The site on this DNA-binding response regulator from Pseudomonadota posed a mixed chemical problem. Hydrophobic side chains from its helices lay beside a loop with exposed backbone, with glutamates and an arginine along the border. A binder had to cover the nonpolar surface while accommodating the polar groups around it.

Target sequence: MGQALSGYRVLIVEDEPEIAEILATFLEREDARCLVLRDGIEVRDAVWRWHPQLVLLDMKMPKRSGWSVLADLRETHPDLPVMVISALGDDVDKLSGFRLGCDDYVVKPFNPLEIVARAGVLLRRGSVAAPPVATGQGGLRIDRGGFRAFYDDHLLDLTRVEFLLLDALVQVQGRVVSRGFLIDSALGSDAYDRSVDPHISRLRQKLAAVAGPRIGIAAVRGEGYRLDVLG

Starting design, an 85-residue minibinder: HKSWREILRPLMAYGRAFLRKNSSEEAARQLFRNLEEMLRAAVREGADKEEAVRIFEEGLRRFYAEGNGDRGRGNWEELLRRLRR

Computed backbone of the complex, before any changes:
Amino acid sequence: MGQALSGYRVLIVEDEPEIAEILATFLEREDARCLVLRDGIEVRDAVWRWHPQLVLLDMKMPKRSGWSVLADLRETHPDLPVMVISALGDDVDKLSGFRLGCDDYVVKPFNPLEIVARAGVLLRRGSVAAPPVATGQGGLRIDRGGFRAFYDDHLLDLTRVEFLLLDALVQVQGRVVSRGFLIDSALGSDAYDRSVDPHISRLRQKLAAVAGPRIGIAAVRGEGYRLDVLG
Amino acid sequence: HKSWREILRPLMAYGRAFLRKNSSEEAARQLFRNLEEMLRAAVREGADKEEAVRIFEEGLRRFYAEGNGDRGRGNWEELLRRLRR
């Protein structure tokens, strides 16, 4: 209790402050990190910069509807779990949400404890049941429990830091990962040297040795790093 | 970590905001069921039952003082009756 969601980042897109606060309060009680957006305009940028592992999305918001946000997320981030929270509870609206690709649909008034439980299910599916995402066509495979990575069934000889960096890059499926996220994921808060660049360089060399030009790590100036597959 | 006192007040604010915007008796009934479950969870985790009930009473009193009629009052009174047992 109190740590069931430790290490997860949840993006909350909700314009009603009382609703946003209660969602954040209960998720943070379970040690999730939350970011709240009051409308749908900034969602794409927030997902890109902050890399949430779950989005809680209110369908009715000013300026940009949740339906438009959901459609955009499914096109750009097809494996990012989205839980829709809405007052629209009839069967037609629920089917529309699932047709657009939401992973769960919750009708207001919700029970915050139920939200936490449902969030946990979606977050665990994303970290365990997701298909290999770095390649989409075979090649790179991550065994997170064993701290091992493989290319075409060949074990990569990675340090723990290199593994954690690779895992972070794989999780976002080719999207840019900020240096800050990589530092937090791979080096931790108590590391004396907080530069990821030397570790990325070594990881890049090890990937090239087994996969050649088929896998690479690109530096995106001012933004971070990206895993490129099939070059 | 936030105490139950710190959680119960935002929970009541959420409930009042919901009732203010939704006139359905069915929705009010579901809200009060959710609030009861939350209160019982708080007590199981060590919250003082009398204080938690008092926070709920104060929150509902504010809602009715704001001119929102009697909607949900029967549900609230029944909840308080069950909780005090």

All structures and binding effects described here were computed, and none was measured. Each step was compared with the working design, the best up to that point, beginning with the starting sequence.

Step 1 changed binder Trp4 to Tyr and Tyr14 to Glu, and the complex was predicted to be far less stable. In helix 1, Trp4 had rested on target Arg29, while Tyr14 had covered target Ile19, Ile22 and Phe110 and hydrogen-bonded to the Phe110 backbone. The variant could not be placed reliably, and this step alone could not apportion the loss.

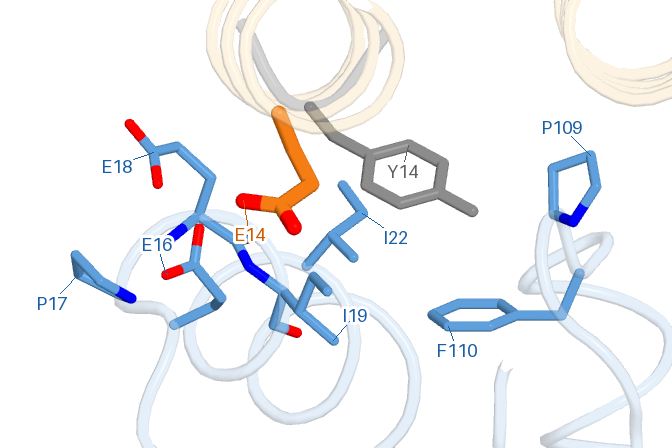
Tyr14 to Glu, overlaid on the earlier pose, with the old side chain gray, the new one orange and target residues, including Ile19, Ile22 and Phe110, blue. Here and below, any dashes link polar atoms that lie close in one sampled model; only those that persist from model to model count as bonds in the text.

In step 2, binder Met38 to Tyr made for a far worse predicted binder. From helix 2, the methionine had nestled among target Phe26, Pro112 and Leu113. No dependable pose emerged with tyrosine, whose rigid ring was probably too bulky for that space.

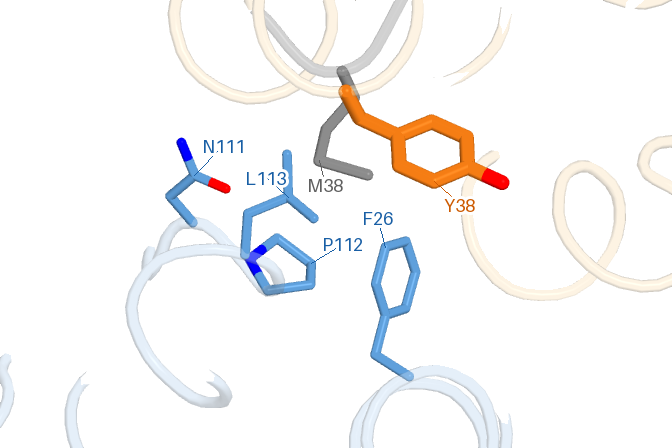
Met38 to Tyr beside target Phe26, Pro112 and Leu113.

Predicted affinity decreased in step 3, following binder Asn34 to Asp. The helix 2 amide had hydrogen-bonded to the backbone of target Pro109 and Phe110 and lain against Asn111. Aspartate only grazed Phe110 and Asn111, and binder Gln30 lost contact with Pro109. A carboxylate cannot donate hydrogen bonds, and its charge may have been unwelcome near backbone carbonyls.

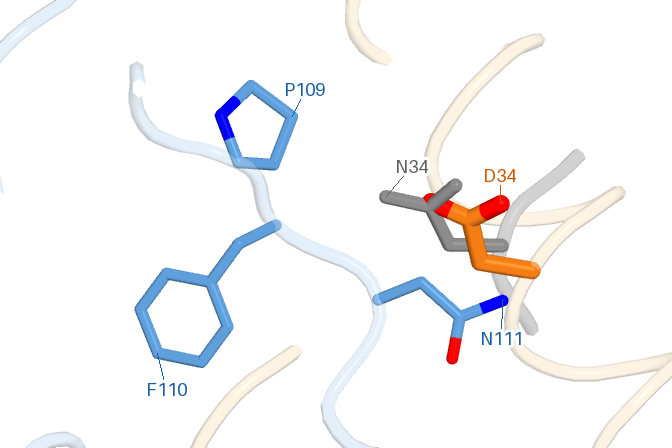
Asn34 to Asp beside target Pro109, Phe110 and Asn111.

Step 4, binder Lys21 to Arg, was computed to be neutral for binding. Arginine kept the salt bridge from helix 1 to target Glu16 and added one to Glu18. Water competes for such charge pairs, which may explain the lack of benefit. Lysine stayed.

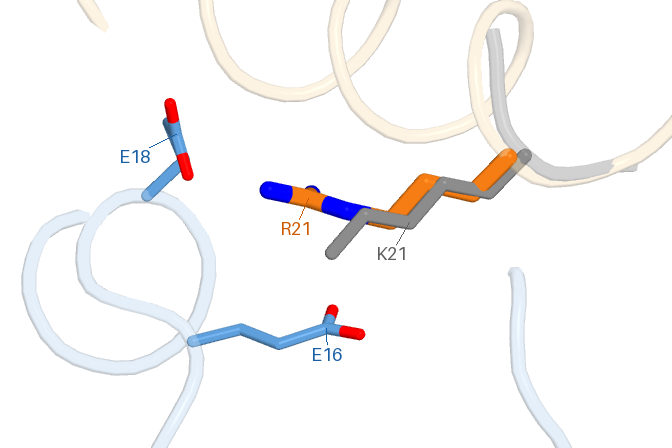
Lys21 to Arg with target Glu16 and Glu18.

In step 5, Asn34 to Trp was predicted to leave the binder about as good as before. Tryptophan gave up the backbone hydrogen bonds and lay across target Pro109, Phe110 and Asn111. Binder Gln30, Leu31 and Glu37 lost their contacts with that loop, while Lys2 reached target Thr25, and binder Ala13 and Arg20 reached target Glu18. Gains apparently balanced losses, suggesting that aspartate's trouble had been more its charge than the missing bonds.

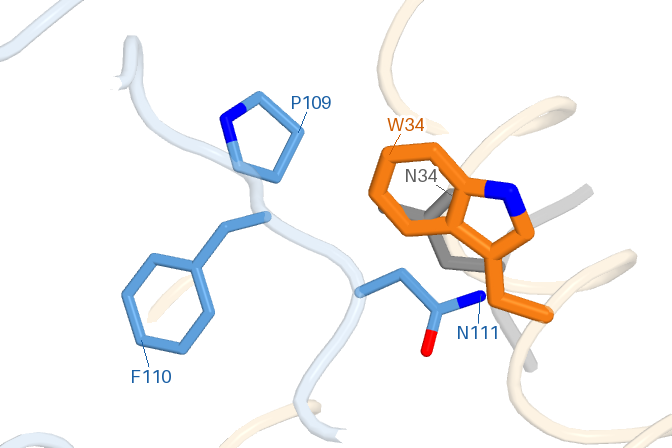
Asn34 to Trp beside target Pro109, Phe110 and Asn111.

When the binder acquired Tyr14 to Gln in step 6, the modelled complex was far less stable. Its geometry became uncertain, so no new contacts could be assigned. Even an uncharged polar side chain seemed a poor replacement for the ring against target Ile19, Ile22 and Phe110.

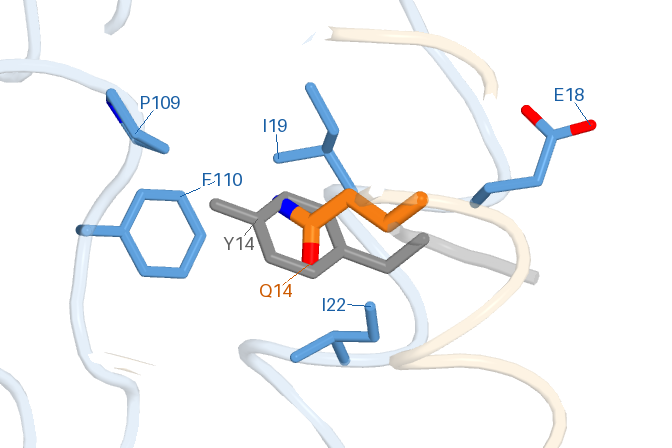
Tyr14 to Gln near target Ile19, Ile22 and Phe110.

In step 7, binder Phe18 to Val made for essentially unchanged predicted binding. Both side chains reached target Pro109 from helix 1, so that contact apparently did not require an aromatic ring.

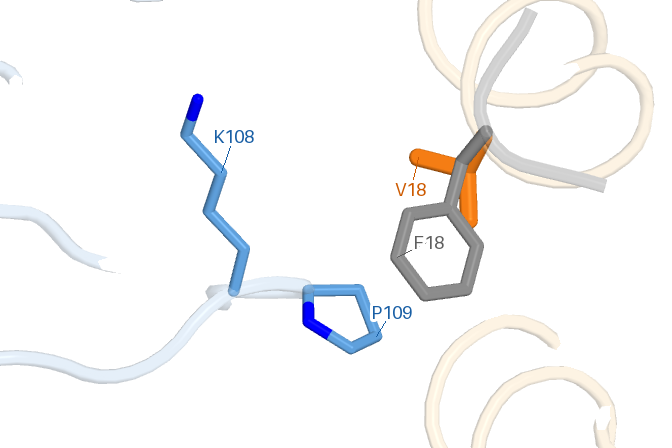
Phe18 to Val with target Lys108 and Pro109.

Computed affinity was maintained in step 8, after binder Gln30 to Val. Valine preserved the helix 2 contact with target Pro109, and binder Lys2 picked up target Thr25. The glutamine's amide seemed to have contributed little.

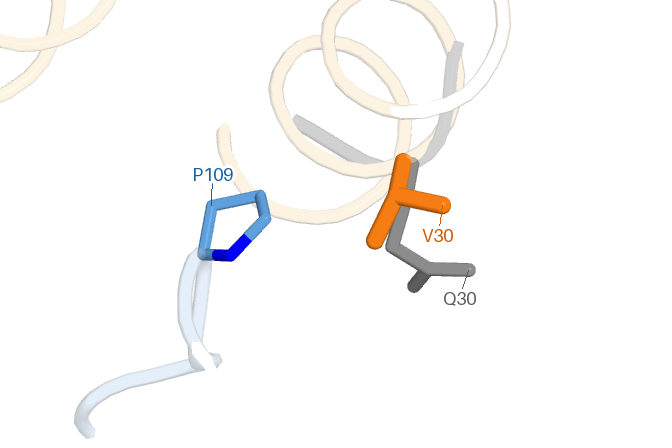
Gln30 to Val beside target Pro109.

Step 9, binder Tyr14 to Glu alone, was predicted to be strongly unfavorable for binding. Again no trustworthy pose was found, plausibly because a charge now faced the hydrophobic patch that tyrosine had covered. This mutation was enough to cause a loss like that of step 1, leaving the effect of Trp4 to Tyr unknown.

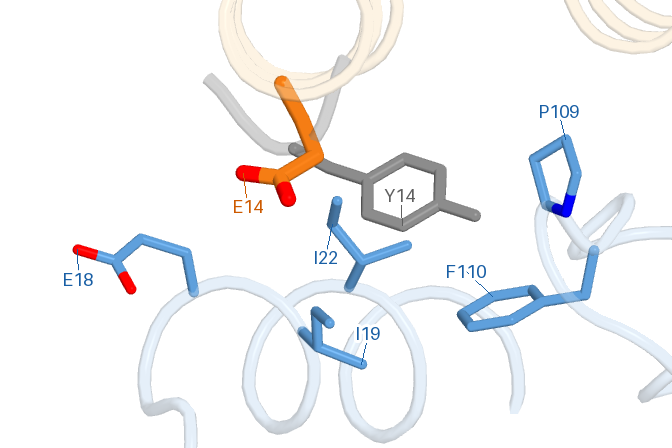
Tyr14 to Glu near target Ile19, Ile22 and Phe110.

In step 10, Tyr14 to Met was predicted to leave the binder roughly unchanged. Methionine covered target Ile19, Ile22 and Phe110 and extended to Pro112, while binder Trp4 gained target Phe26. The backbone hydrogen bond disappeared at no net cost, suggesting that nonpolar coverage mattered most here. The starting sequence remained the working design.

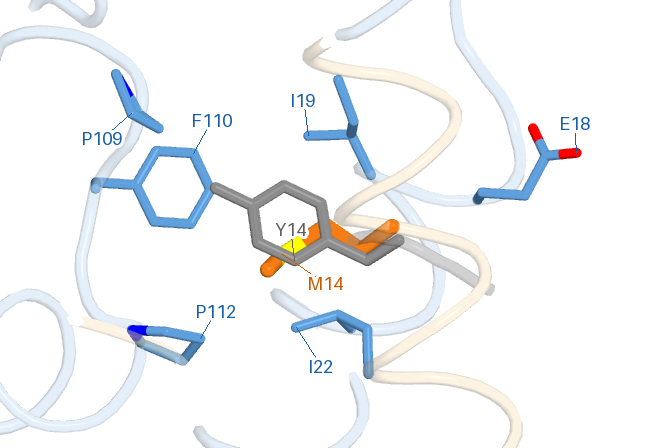
Tyr14 to Met among target Ile19, Ile22, Phe110 and Pro112.

With binder Pro10 to Val in step 11, the complex was expected to be more stable. Proline had touched only target Glu21, whereas valine also reached Ile22. Wider hydrophobic coverage may have helped, as may restoring a backbone NH within helix 1. Val10 entered the working design.

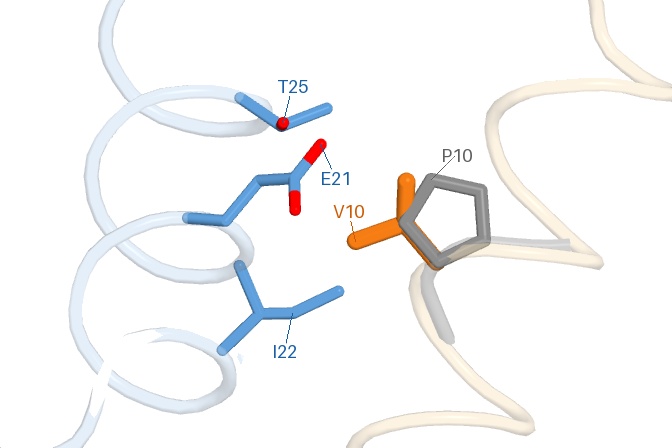
Pro10 to Val with target Glu21, Ile22 and Thr25.

In step 12, binder Lys21 to Thr together with Asn34 to Asp made for a far worse predicted binder. Threonine lost the salt bridge to target Glu16. Aspartate hydrogen-bonded to target Asn111 but no longer to the loop backbone, and a new bridge from binder Lys2 to target Glu21 did not compensate. Aspartate had already hurt in step 3, but threonine's share was not isolated. Neither was kept.

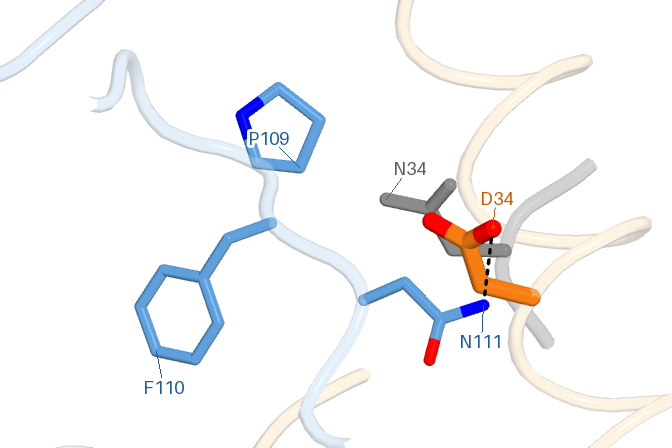
Asn34 to Asp with target Pro109, Phe110 and Asn111.

Following binder Met38 to Val in step 13, predicted affinity increased greatly. Valine met the same target residues, Phe26, Pro112 and Leu113. Elsewhere, binder His1 hydrogen-bonded to the backbone of target Glu28, and binder Ile7 gained target Thr25. The compact side chain perhaps let the helices seat better, though its own contacts did not explain so large a gain. Val38 was carried forward.

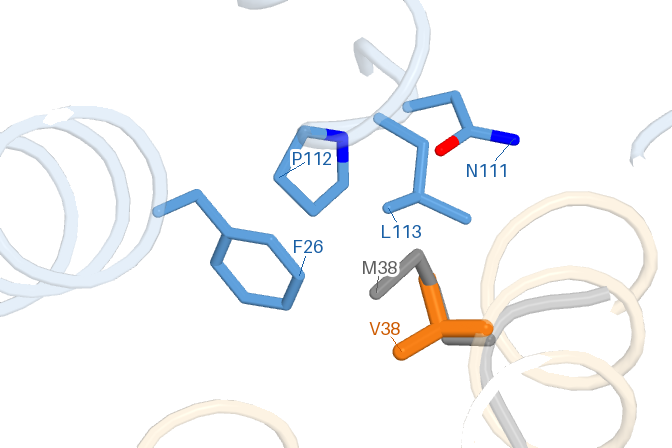
Met38 to Val near target Phe26, Pro112 and Leu113, with the old binder overlaid on the new pose.

Step 14, binder Tyr14 to Val, was modelled as unfavorable for binding. Valine touched target Glu18 and Ile19 but lost Ile22 and Phe110, and several contacts shifted elsewhere. Although nonpolar, it was probably too short to span the patch as tyrosine and methionine had.

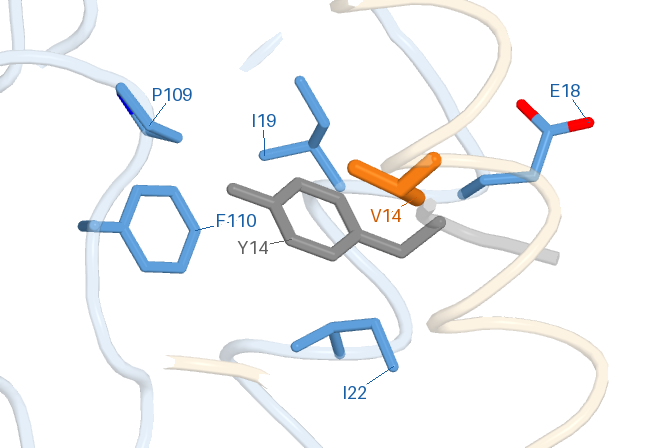
Tyr14 to Val near target Glu18, Ile19, Ile22 and Phe110.

In step 15, Lys21 to Ala was predicted to leave the binder about level with the working design. The salt bridge to target Glu16 vanished, as did the bond from binder His1 to target Glu28, so both appeared dispensable. With no gain, lysine was retained.

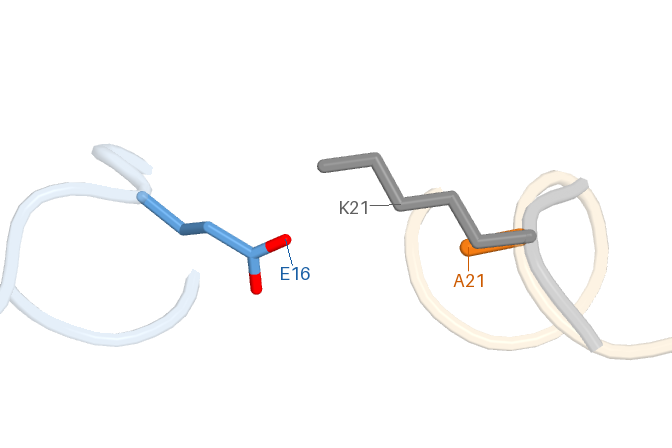
Lys21 to Ala beside target Glu16.

Once the binder acquired Val38 to Ala in step 16, the computed complex was less stable. Alanine lost target Phe26 and Pro112 and merely brushed Asn111 and Leu113. A lone methyl group probably underfilled the space that tyrosine had seemed to crowd.

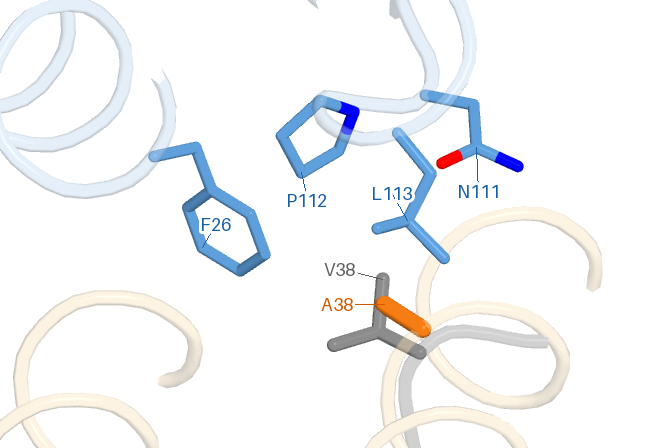
Val38 to Ala with target Phe26, Asn111, Pro112 and Leu113.

In step 17, binder Leu39 to Phe and Ala41 to Val, both in helix 2, made for a better predicted binder. Valine settled against target Leu113, which alanine had scarcely reached, and binder Leu11 gained target Pro112. Position 39 made no lasting target contact before or after, though it could have affected the binder's own packing. The contributions could not be separated, and both mutations were kept.

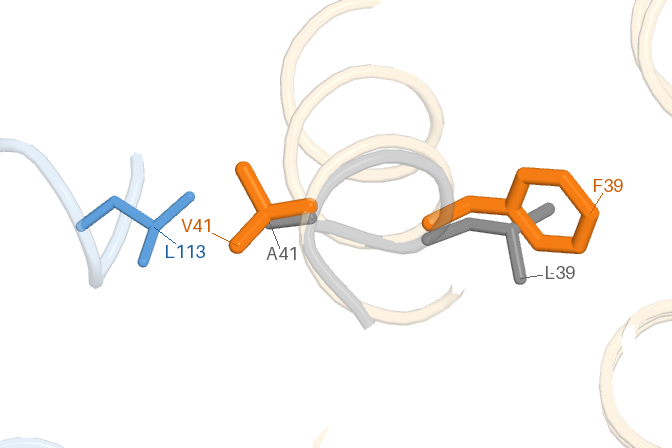
Ala41 to Val and Leu39 to Phe, with target Leu113.

Predicted affinity was maintained in step 18, following binder Val41 to Leu. Leucine still rested on target Leu113, but binder Ile7 lost target Arg29 and binder Leu11 lost target Pro112. The extra length offered no evident advantage, and valine stayed.

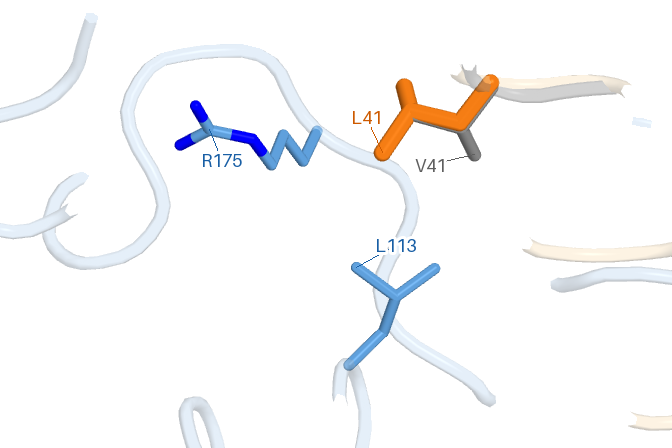
Val41 to Leu near target Leu113 and Arg175, with the old binder overlaid on the new pose.

The best design came from step 17 and carried Pro10 to Val, Met38 to Val, Leu39 to Phe and Ala41 to Val. It was predicted to bind far better than the start, with a confidently modelled interface.

Final sequence: HKSWREILRVLMAYGRAFLRKNSSEEAARQLFRNLEEVFRVAVREGADKEEAVRIFEEGLRRFYAEGNGDRGRGNWEELLRRLRR

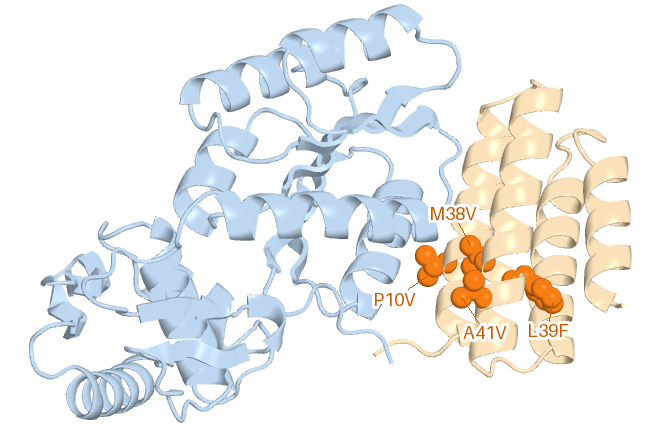
The whole final complex, with the target pale blue, the binder pale orange and side chains that differ from the start as orange spheres.

The predictions favored well-fitted hydrophobic side chains, above all at binder positions 14 and 38. Position 14 needed a long, largely nonpolar residue, tyrosine or methionine, across target Ile19, Ile22 and Phe110. Position 38 did best with compact valine against target Phe26, Pro112 and Leu113. Valine also suited binder position 10, and valine or leucine suited position 41 alongside Phe39. At the target loop, binder position 34 accepted either asparagine's hydrogen bonds or tryptophan's broad contact, while adding or removing salt bridges at position 21 alone mattered little. The choices to avoid were glutamate, glutamine or a short side chain at 14, tyrosine or alanine at 38, and aspartate at 34.